# A nanobody against a Lyngbya transcriptional regulator

Our target is a transcriptional regulator from Lyngbya, or possibly one domain of it. The site is a mostly helical surface that mixes hydrophobic side chains with lysines and glutamates.

Here is the target: MNQSLKLTEQQFKLLMLVKSKPGMNLPEILDEIGEIYGEFPDGGAAKAKLYILEEKRLVYSQLVPLRKGHKTRRYYPAIP

And here is our starting nanobody: EVQLVESGGGLVQAGGSLRLSCVASGITDGLNSMAWYRQPPGNERDWVATIIRRFLDYADSVKGRFTVSRDNAKNTLYLQMNSLEPEDTATYYCWDIRRNIWGQGTLVTVSS

The predicted pose of the binder on its target:
Amino acid sequence: MNQSLKLTEQQFKLLMLVKSKPGMNLPEILDEIGEIYGEFPDGGAAKAKLYILEEKRLVYSQLVPLRKGHKTRRYYPAIP
Amino acid sequence: EVQLVESGGGLVQAGGSLRLSCVASGITDGLNSMAWYRQPPGNERDWVATIIRRFLDYADSVKGRFTVSRDNAKNTLYLQMNSLEPEDTATYYCWDIRRNIWGQGTLVTVSS
Repeated sequence: MNQSLKLTEQQFKLLMLVKSKPGMNLPEILDEIGEIYGEFPDGGAAKAKLYILEEKRLVYSQLVPLRKGHKTRRYYPAIP
Repeated sequence: EVQLVESGGGLVQAGGSLRLSCVASGITDGLNSMAWYRQPPGNERDWVATIIRRFLDYADSVKGRFTVSRDNAKNTLYLQMNSLEPEDTATYYCWDIRRNIWGQGTLVTVSS
């Protein structure tokens, strides 16, 4: 009956973005926060919230190749 | 400036159906990030469903029974509720996530 997740409003909003568009890296997530929510948090604030969501096992992330030997971290909704 | 008004609540027997509406006024760029929440009597607000662009997500307790839809021409968000159960009794609220605006709520009572 109750929501199984006790998240702050900002954590909830970020989780919904990751679920709506799996596989974004941090720059893409920042763009999406602006596009969908009209907000412009700094990258550190967004990264901190992603860390919390990962600790709660609501998202996971992977380092993947980007190009020219560069790697990026992509975020995905956790499988229930 | 921007207002959300829910309607369509009422008394319905278990097993019945009801469609809620959330009409937005003062919106110029569509309803791209919206949610439905509900507050059972004496309890906290619980998440029901979210719509972001074309992505839809539902709480497990309503999945398969409730459907969210949107009519941008009418600036209206809908919640179709089927196979209603007494535990669905609550005040239902719509939330414009981008604007952080809530409606006043509409009461749904499901009798056995």

Numbering runs sequentially along each chain, with no antibody scheme. Every structure here is modelled, and every verdict on binding is a prediction rather than a measurement. Each trial makes one mutation in the incumbent, our best binder so far.

## Asparagine 100 to arginine

We begin in CDR3, where Asn100, which only grazes target Glu9, becomes arginine. Predicted affinity falls sharply. The variant has no reliable placement, and so faint an original contact doesn't explain why.

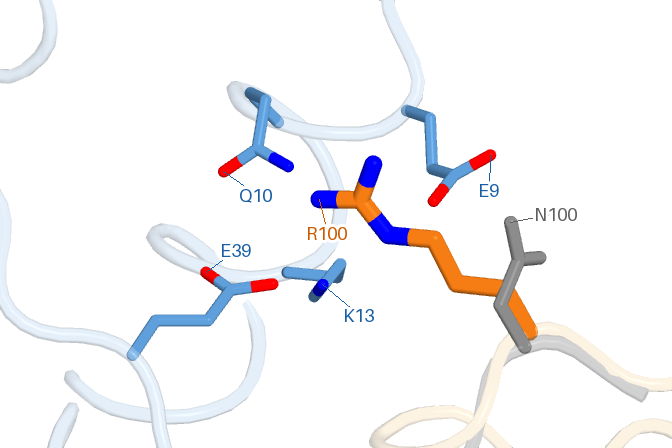
Asparagine 100 (gray) to arginine (orange), overlaid on the incumbent's pose, with target Glu9 and Lys13 (blue). Dashes in these pictures mark polar contacts in a single prediction; the discussion ignores those that don't recur across predictions.

## Phenylalanine 55 to threonine

In CDR2, Phe55 rests against target Lys19 and Ser20. With threonine here, the design ranks far lower. Thr55 keeps only the Ser20 contact, suggesting that the ring's fit against the lysine matters.

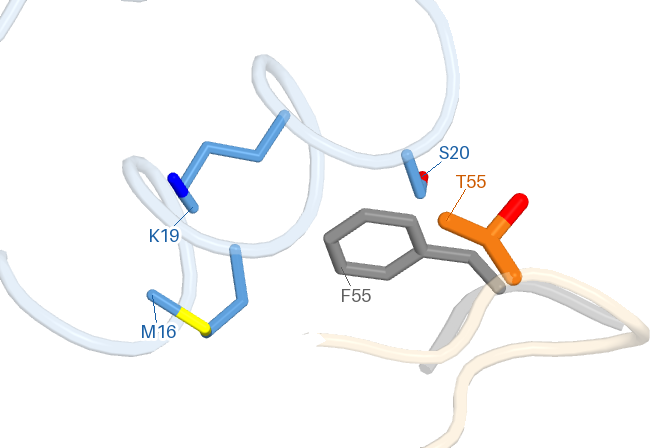
Phenylalanine 55 to threonine, beside target Lys19 and Ser20.

## Arginine 98 to lysine

Arg98, in CDR3, hydrogen-bonds to the backbone of target Glu35 and Ile36 and touches Ile36 and Tyr37. Lysine is predicted to be beneficial, and we carry it forward.

Lys98 keeps the Glu35 bond and the packing, loses the Ile36 bond, and gains contact with target Gly38. Binder Ser33, meanwhile, leaves target Tyr37. Perhaps the smaller charged tip better suits the backbone carbonyls at this helix end.

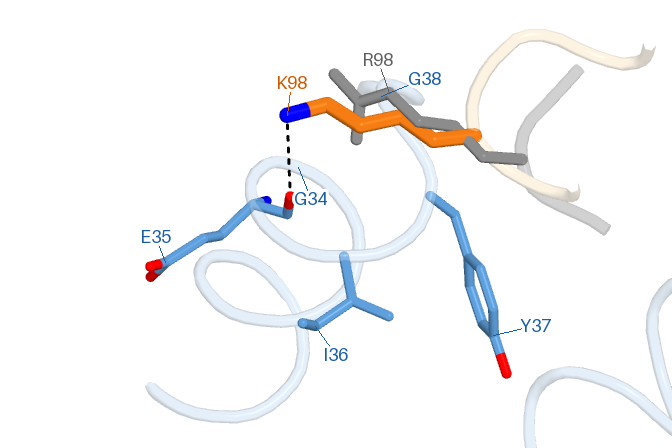
Arginine 98 to lysine, with target Glu35 through Gly38.

## Isoleucine 52 to phenylalanine

Ile52, in CDR2, nestles among target Met16, Ser20, Ile36 and Tyr37. Put phenylalanine there, and predicted affinity falls steeply. No convincing complex emerges; the ring may not fit the space.

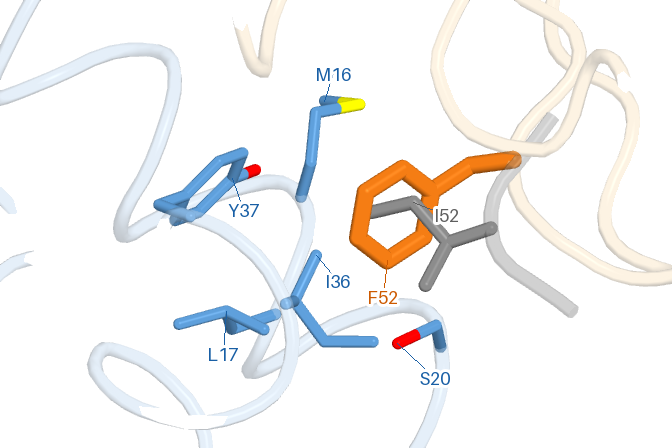
Isoleucine 52 to phenylalanine, among target Met16, Ser20 and Ile36.

## Lysine 98 to leucine

Now leucine replaces Lys98, which bonds to target Glu35's backbone and touches Ile36 through Gly38. This ranks far lower, with no dependable pose. A likely reason is that leucine's side chain cannot donate a hydrogen bond.

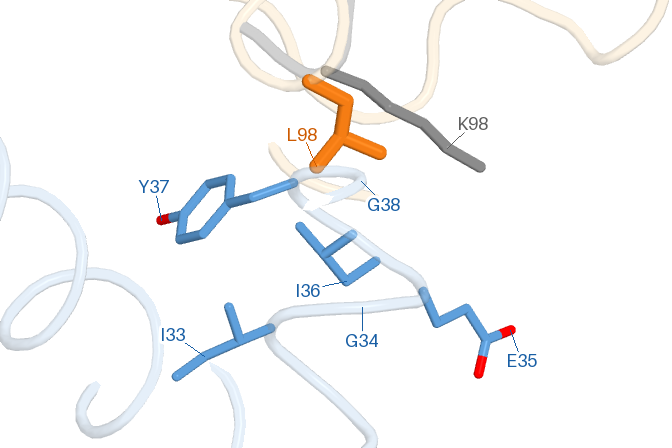
Lysine 98 to leucine, overlaid near target Glu35 and Tyr37.

## Phenylalanine 55 to tryptophan

What about tryptophan for Phe55, against target Lys19 and Ser20? It is predicted to be strongly deleterious. The binding arrangement is uncertain, so being aromatic is apparently not enough.

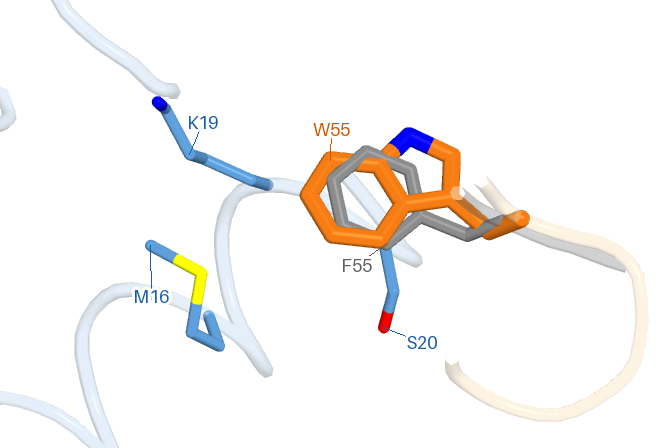
Phenylalanine 55 to tryptophan, beside target Lys19 and Ser20.

## Serine 33 to arginine

In CDR1, Ser33 touches target Ile36 and hydrogen-bonds to its backbone. With arginine, predicted affinity falls a long way. No trustworthy pose results, plausibly because the long side chain crowds a close contact.

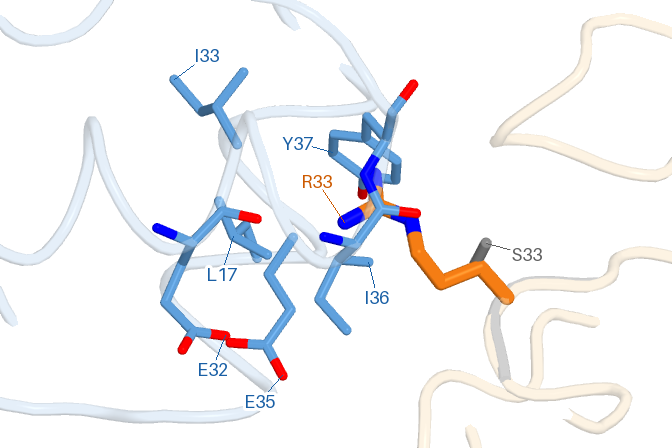
Serine 33 to arginine, overlaid near target Ile36 and Tyr37.

## Serine 33 to threonine

The same serine, bonded to target Ile36, now becomes threonine. The design ranks lower. Yet Thr33 keeps both interactions and adds contact with target Tyr37, so the contacts alone don't explain the loss.

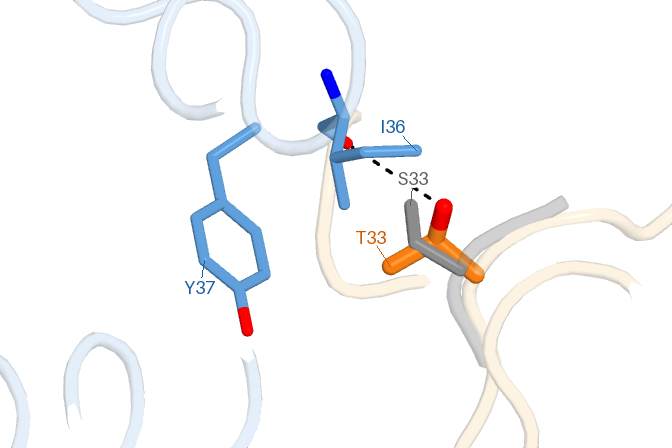
Serine 33 to threonine, with target Ile36 and Tyr37.

## Phenylalanine 55 to aspartate

Next, aspartate takes Phe55's place beside target Lys19 and Ser20. Predicted affinity falls sharply, and the binder cannot be placed reliably. Any attraction to the lysine seemingly fails to replace the ring's packing.

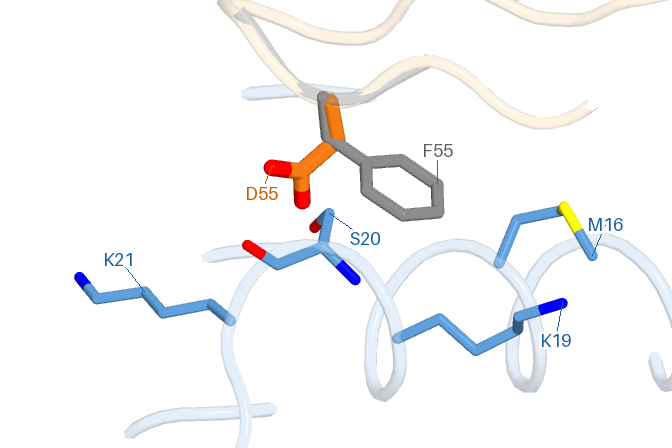
Phenylalanine 55 to aspartate, overlaid near target Lys19 and Lys21.

## Isoleucine 97 to phenylalanine

In CDR3, Ile97 leans on target Lys13 and Tyr37. Phenylalanine here is predicted to be deleterious. Both contacts persist, but binder Lys98 loses its bond to target Glu35, so the ring may nudge the loop.

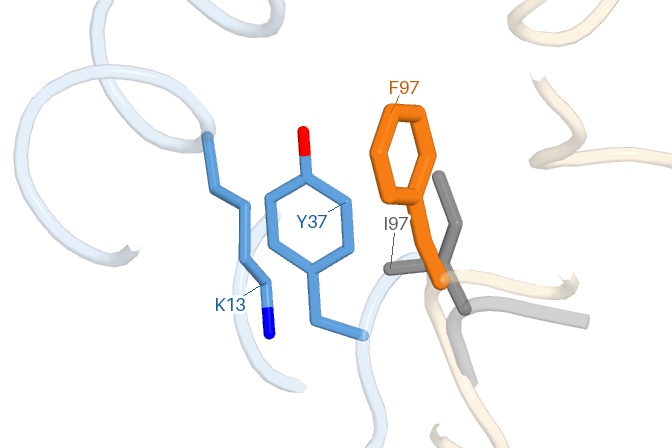
Isoleucine 97 to phenylalanine, with target Lys13 and Tyr37.

## Isoleucine 97 to glutamine

Now that isoleucine, against target Lys13 and Tyr37, becomes glutamine. Predicted affinity rises, and Gln97 joins Lys98 in the incumbent.

Gln97 touches only target Tyr37. Binder Trp95 also loses target Glu9, and binder Lys98 loses target Gly38. Fewer contacts hardly explain a gain, though a flexible polar side chain may sit more comfortably here.

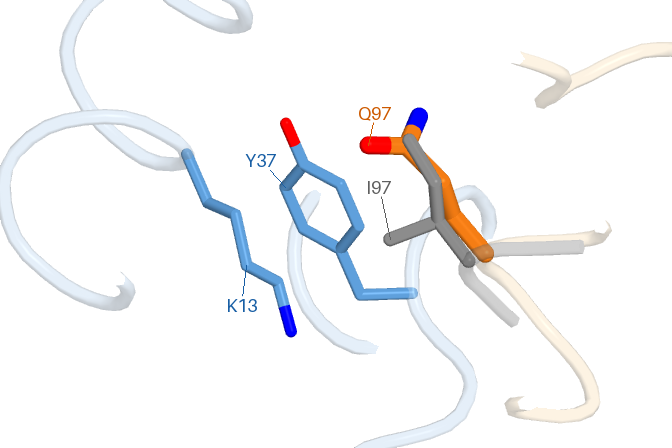
Isoleucine 97 to glutamine, with target Lys13 and Tyr37.

## Arginine 53 to asparagine

Arg53, in CDR2, forms a salt bridge with target Glu32, touches Ile36, and lies near the target's like-charged Lys21. The asparagine variant ranks far lower and lacks a credible pose. Losing the bridge and packing probably outweighs any relief from repulsion.

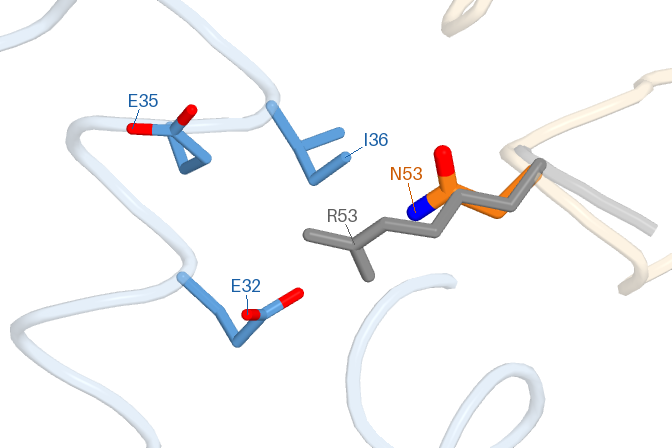
Arginine 53 to asparagine, overlaid near target Glu32 and Ile36.

## Isoleucine 52 to methionine

Ile52, now touching target Met16, Ser20 and Ile36, becomes methionine. The mutation is predicted to be highly deleterious, leaving the complex ill-defined. Both residues are hydrophobic, which suggests that isoleucine's branched shape matters.

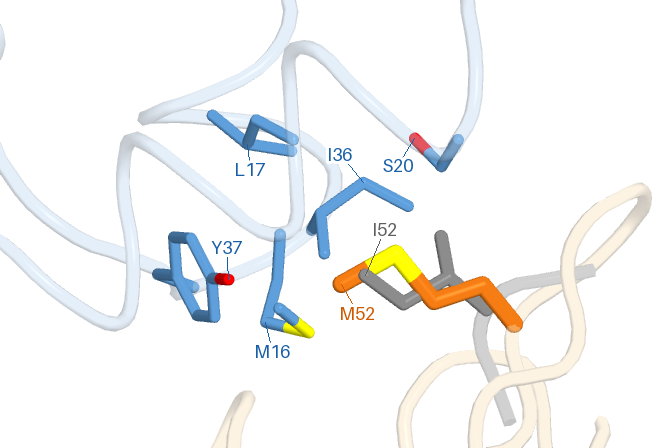
Isoleucine 52 to methionine, overlaid near target Met16 and Ile36.

## Aspartate 57 to leucine

Asp57, in CDR2, makes a salt bridge with target Lys19. With leucine, predicted affinity falls steeply, and the model cannot settle on a placement. Leucine is similarly shaped but uncharged, so the lost bridge is our likely cause.

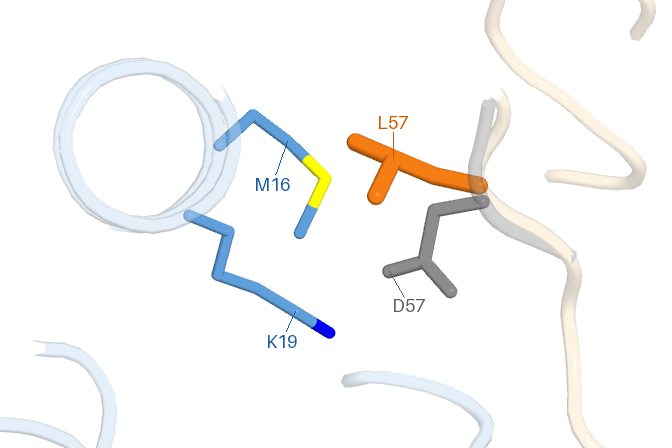
Aspartate 57 to leucine, overlaid near target Met16 and Lys19.

## Lysine 98 to glutamine

Lys98 now lies along target Glu35, Ile36 and Tyr37, still bonded to Glu35's backbone. Glutamine ranks far lower, with no reliable pose. It can donate hydrogen bonds too, so this position seems to need positive charge or reach as well.

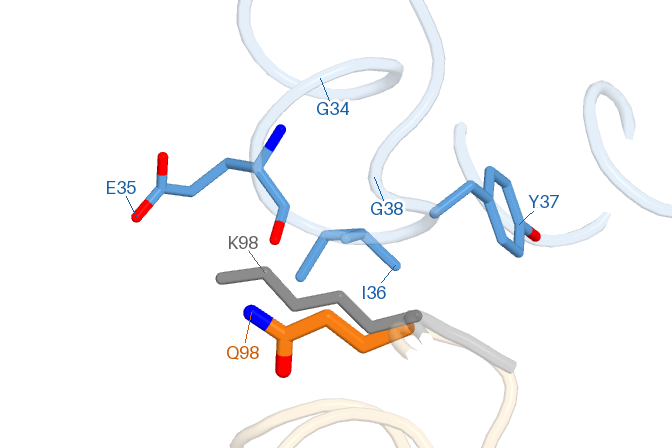
Lysine 98 to glutamine, overlaid near target Glu35 through Tyr37.

## Aspartate 57 to serine

We return to Asp57, the partner of target Lys19, and try serine. This is predicted to be strongly deleterious, and the pose is uncertain. Polarity alone apparently cannot stand in for the charge.

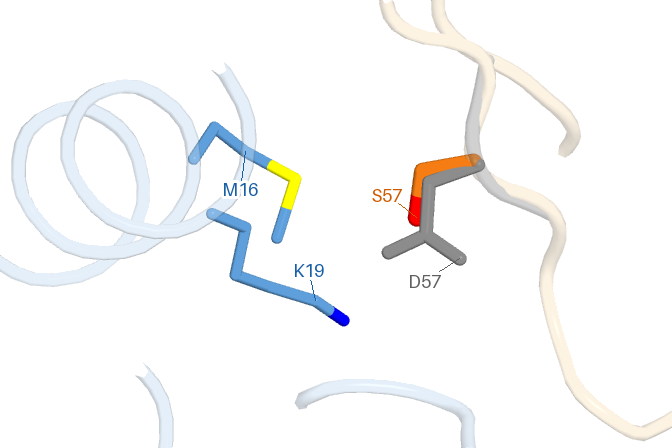
Aspartate 57 to serine, overlaid near target Met16 and Lys19.

## Phenylalanine 55 to arginine

Suppose Phe55, on target Lys19 and Ser20, becomes arginine. Predicted affinity falls far below the incumbent's, with no convincing complex. Losing the ring probably hurts, and positive charge near the target's lysines may add to the cost.

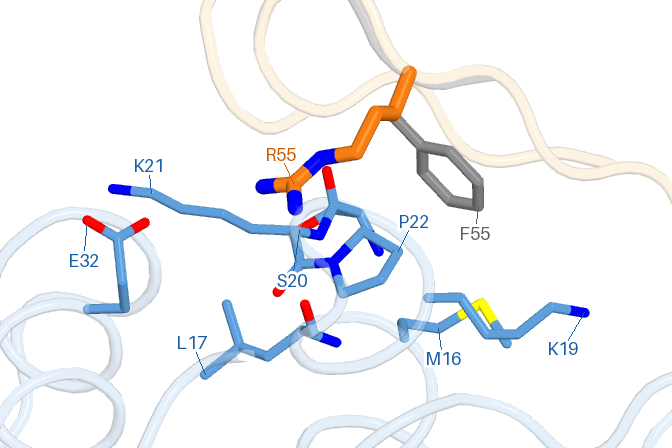
Phenylalanine 55 to arginine, overlaid near target Lys19 and Lys21.

## Isoleucine 52 to threonine

Here threonine replaces Ile52, amid target Met16, Ser20 and Ile36. The design ranks far lower and has no dependable placement. Threonine keeps the branching but is presumably too small and polar for this patch.

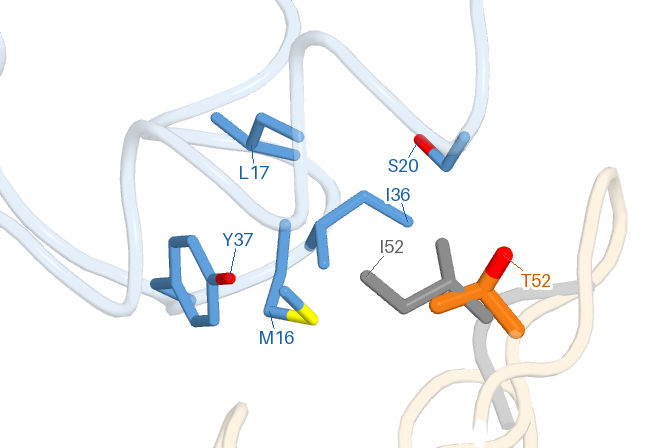
Isoleucine 52 to threonine, overlaid near target Met16 and Ile36.

## What this target wants

Our best design carries two mutations, arginine 98 to lysine and isoleucine 97 to glutamine. It ranks far higher than the start, and its interface is modelled with confidence.

Here is its sequence: EVQLVESGGGLVQAGGSLRLSCVASGITDGLNSMAWYRQPPGNERDWVATIIRRFLDYADSVKGRFTVSRDNAKNTLYLQMNSLEPEDTATYYCWDQKRNIWGQGTLVTVSS

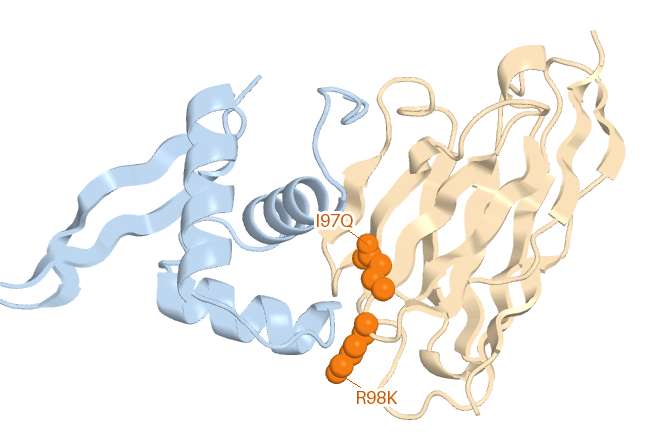
The final complex, with the target pale blue, the binder pale orange and the mutated side chains as orange spheres.

So what do the predictions favor? In CDR2, they favor a branched hydrophobic Ile52 against target Met16 and Ile36, and Phe55's ring on target Lys19 and Ser20. Alongside these go two salt bridges, from binder Arg53 to target Glu32 and from binder Asp57 to target Lys19.

For the target's backbone, they favor a small Ser33 bonding to Ile36 and a long, positive Lys98 bonding to Glu35. Beside target Tyr37, polar Gln97 ranks above either hydrophobic residue tried. In the framework, Trp47 touches target Asn2 and Phe12, and Asp60 bonds to target Met1's backbone, though no trial tests them.

The predictions argue against neutralizing binder positions 53, 57 or 98, enlarging 33, reshaping 52 or 55, and putting arginine at 100. On this surface, they appear to favor the fit and charge of each side chain over simply adding contacts.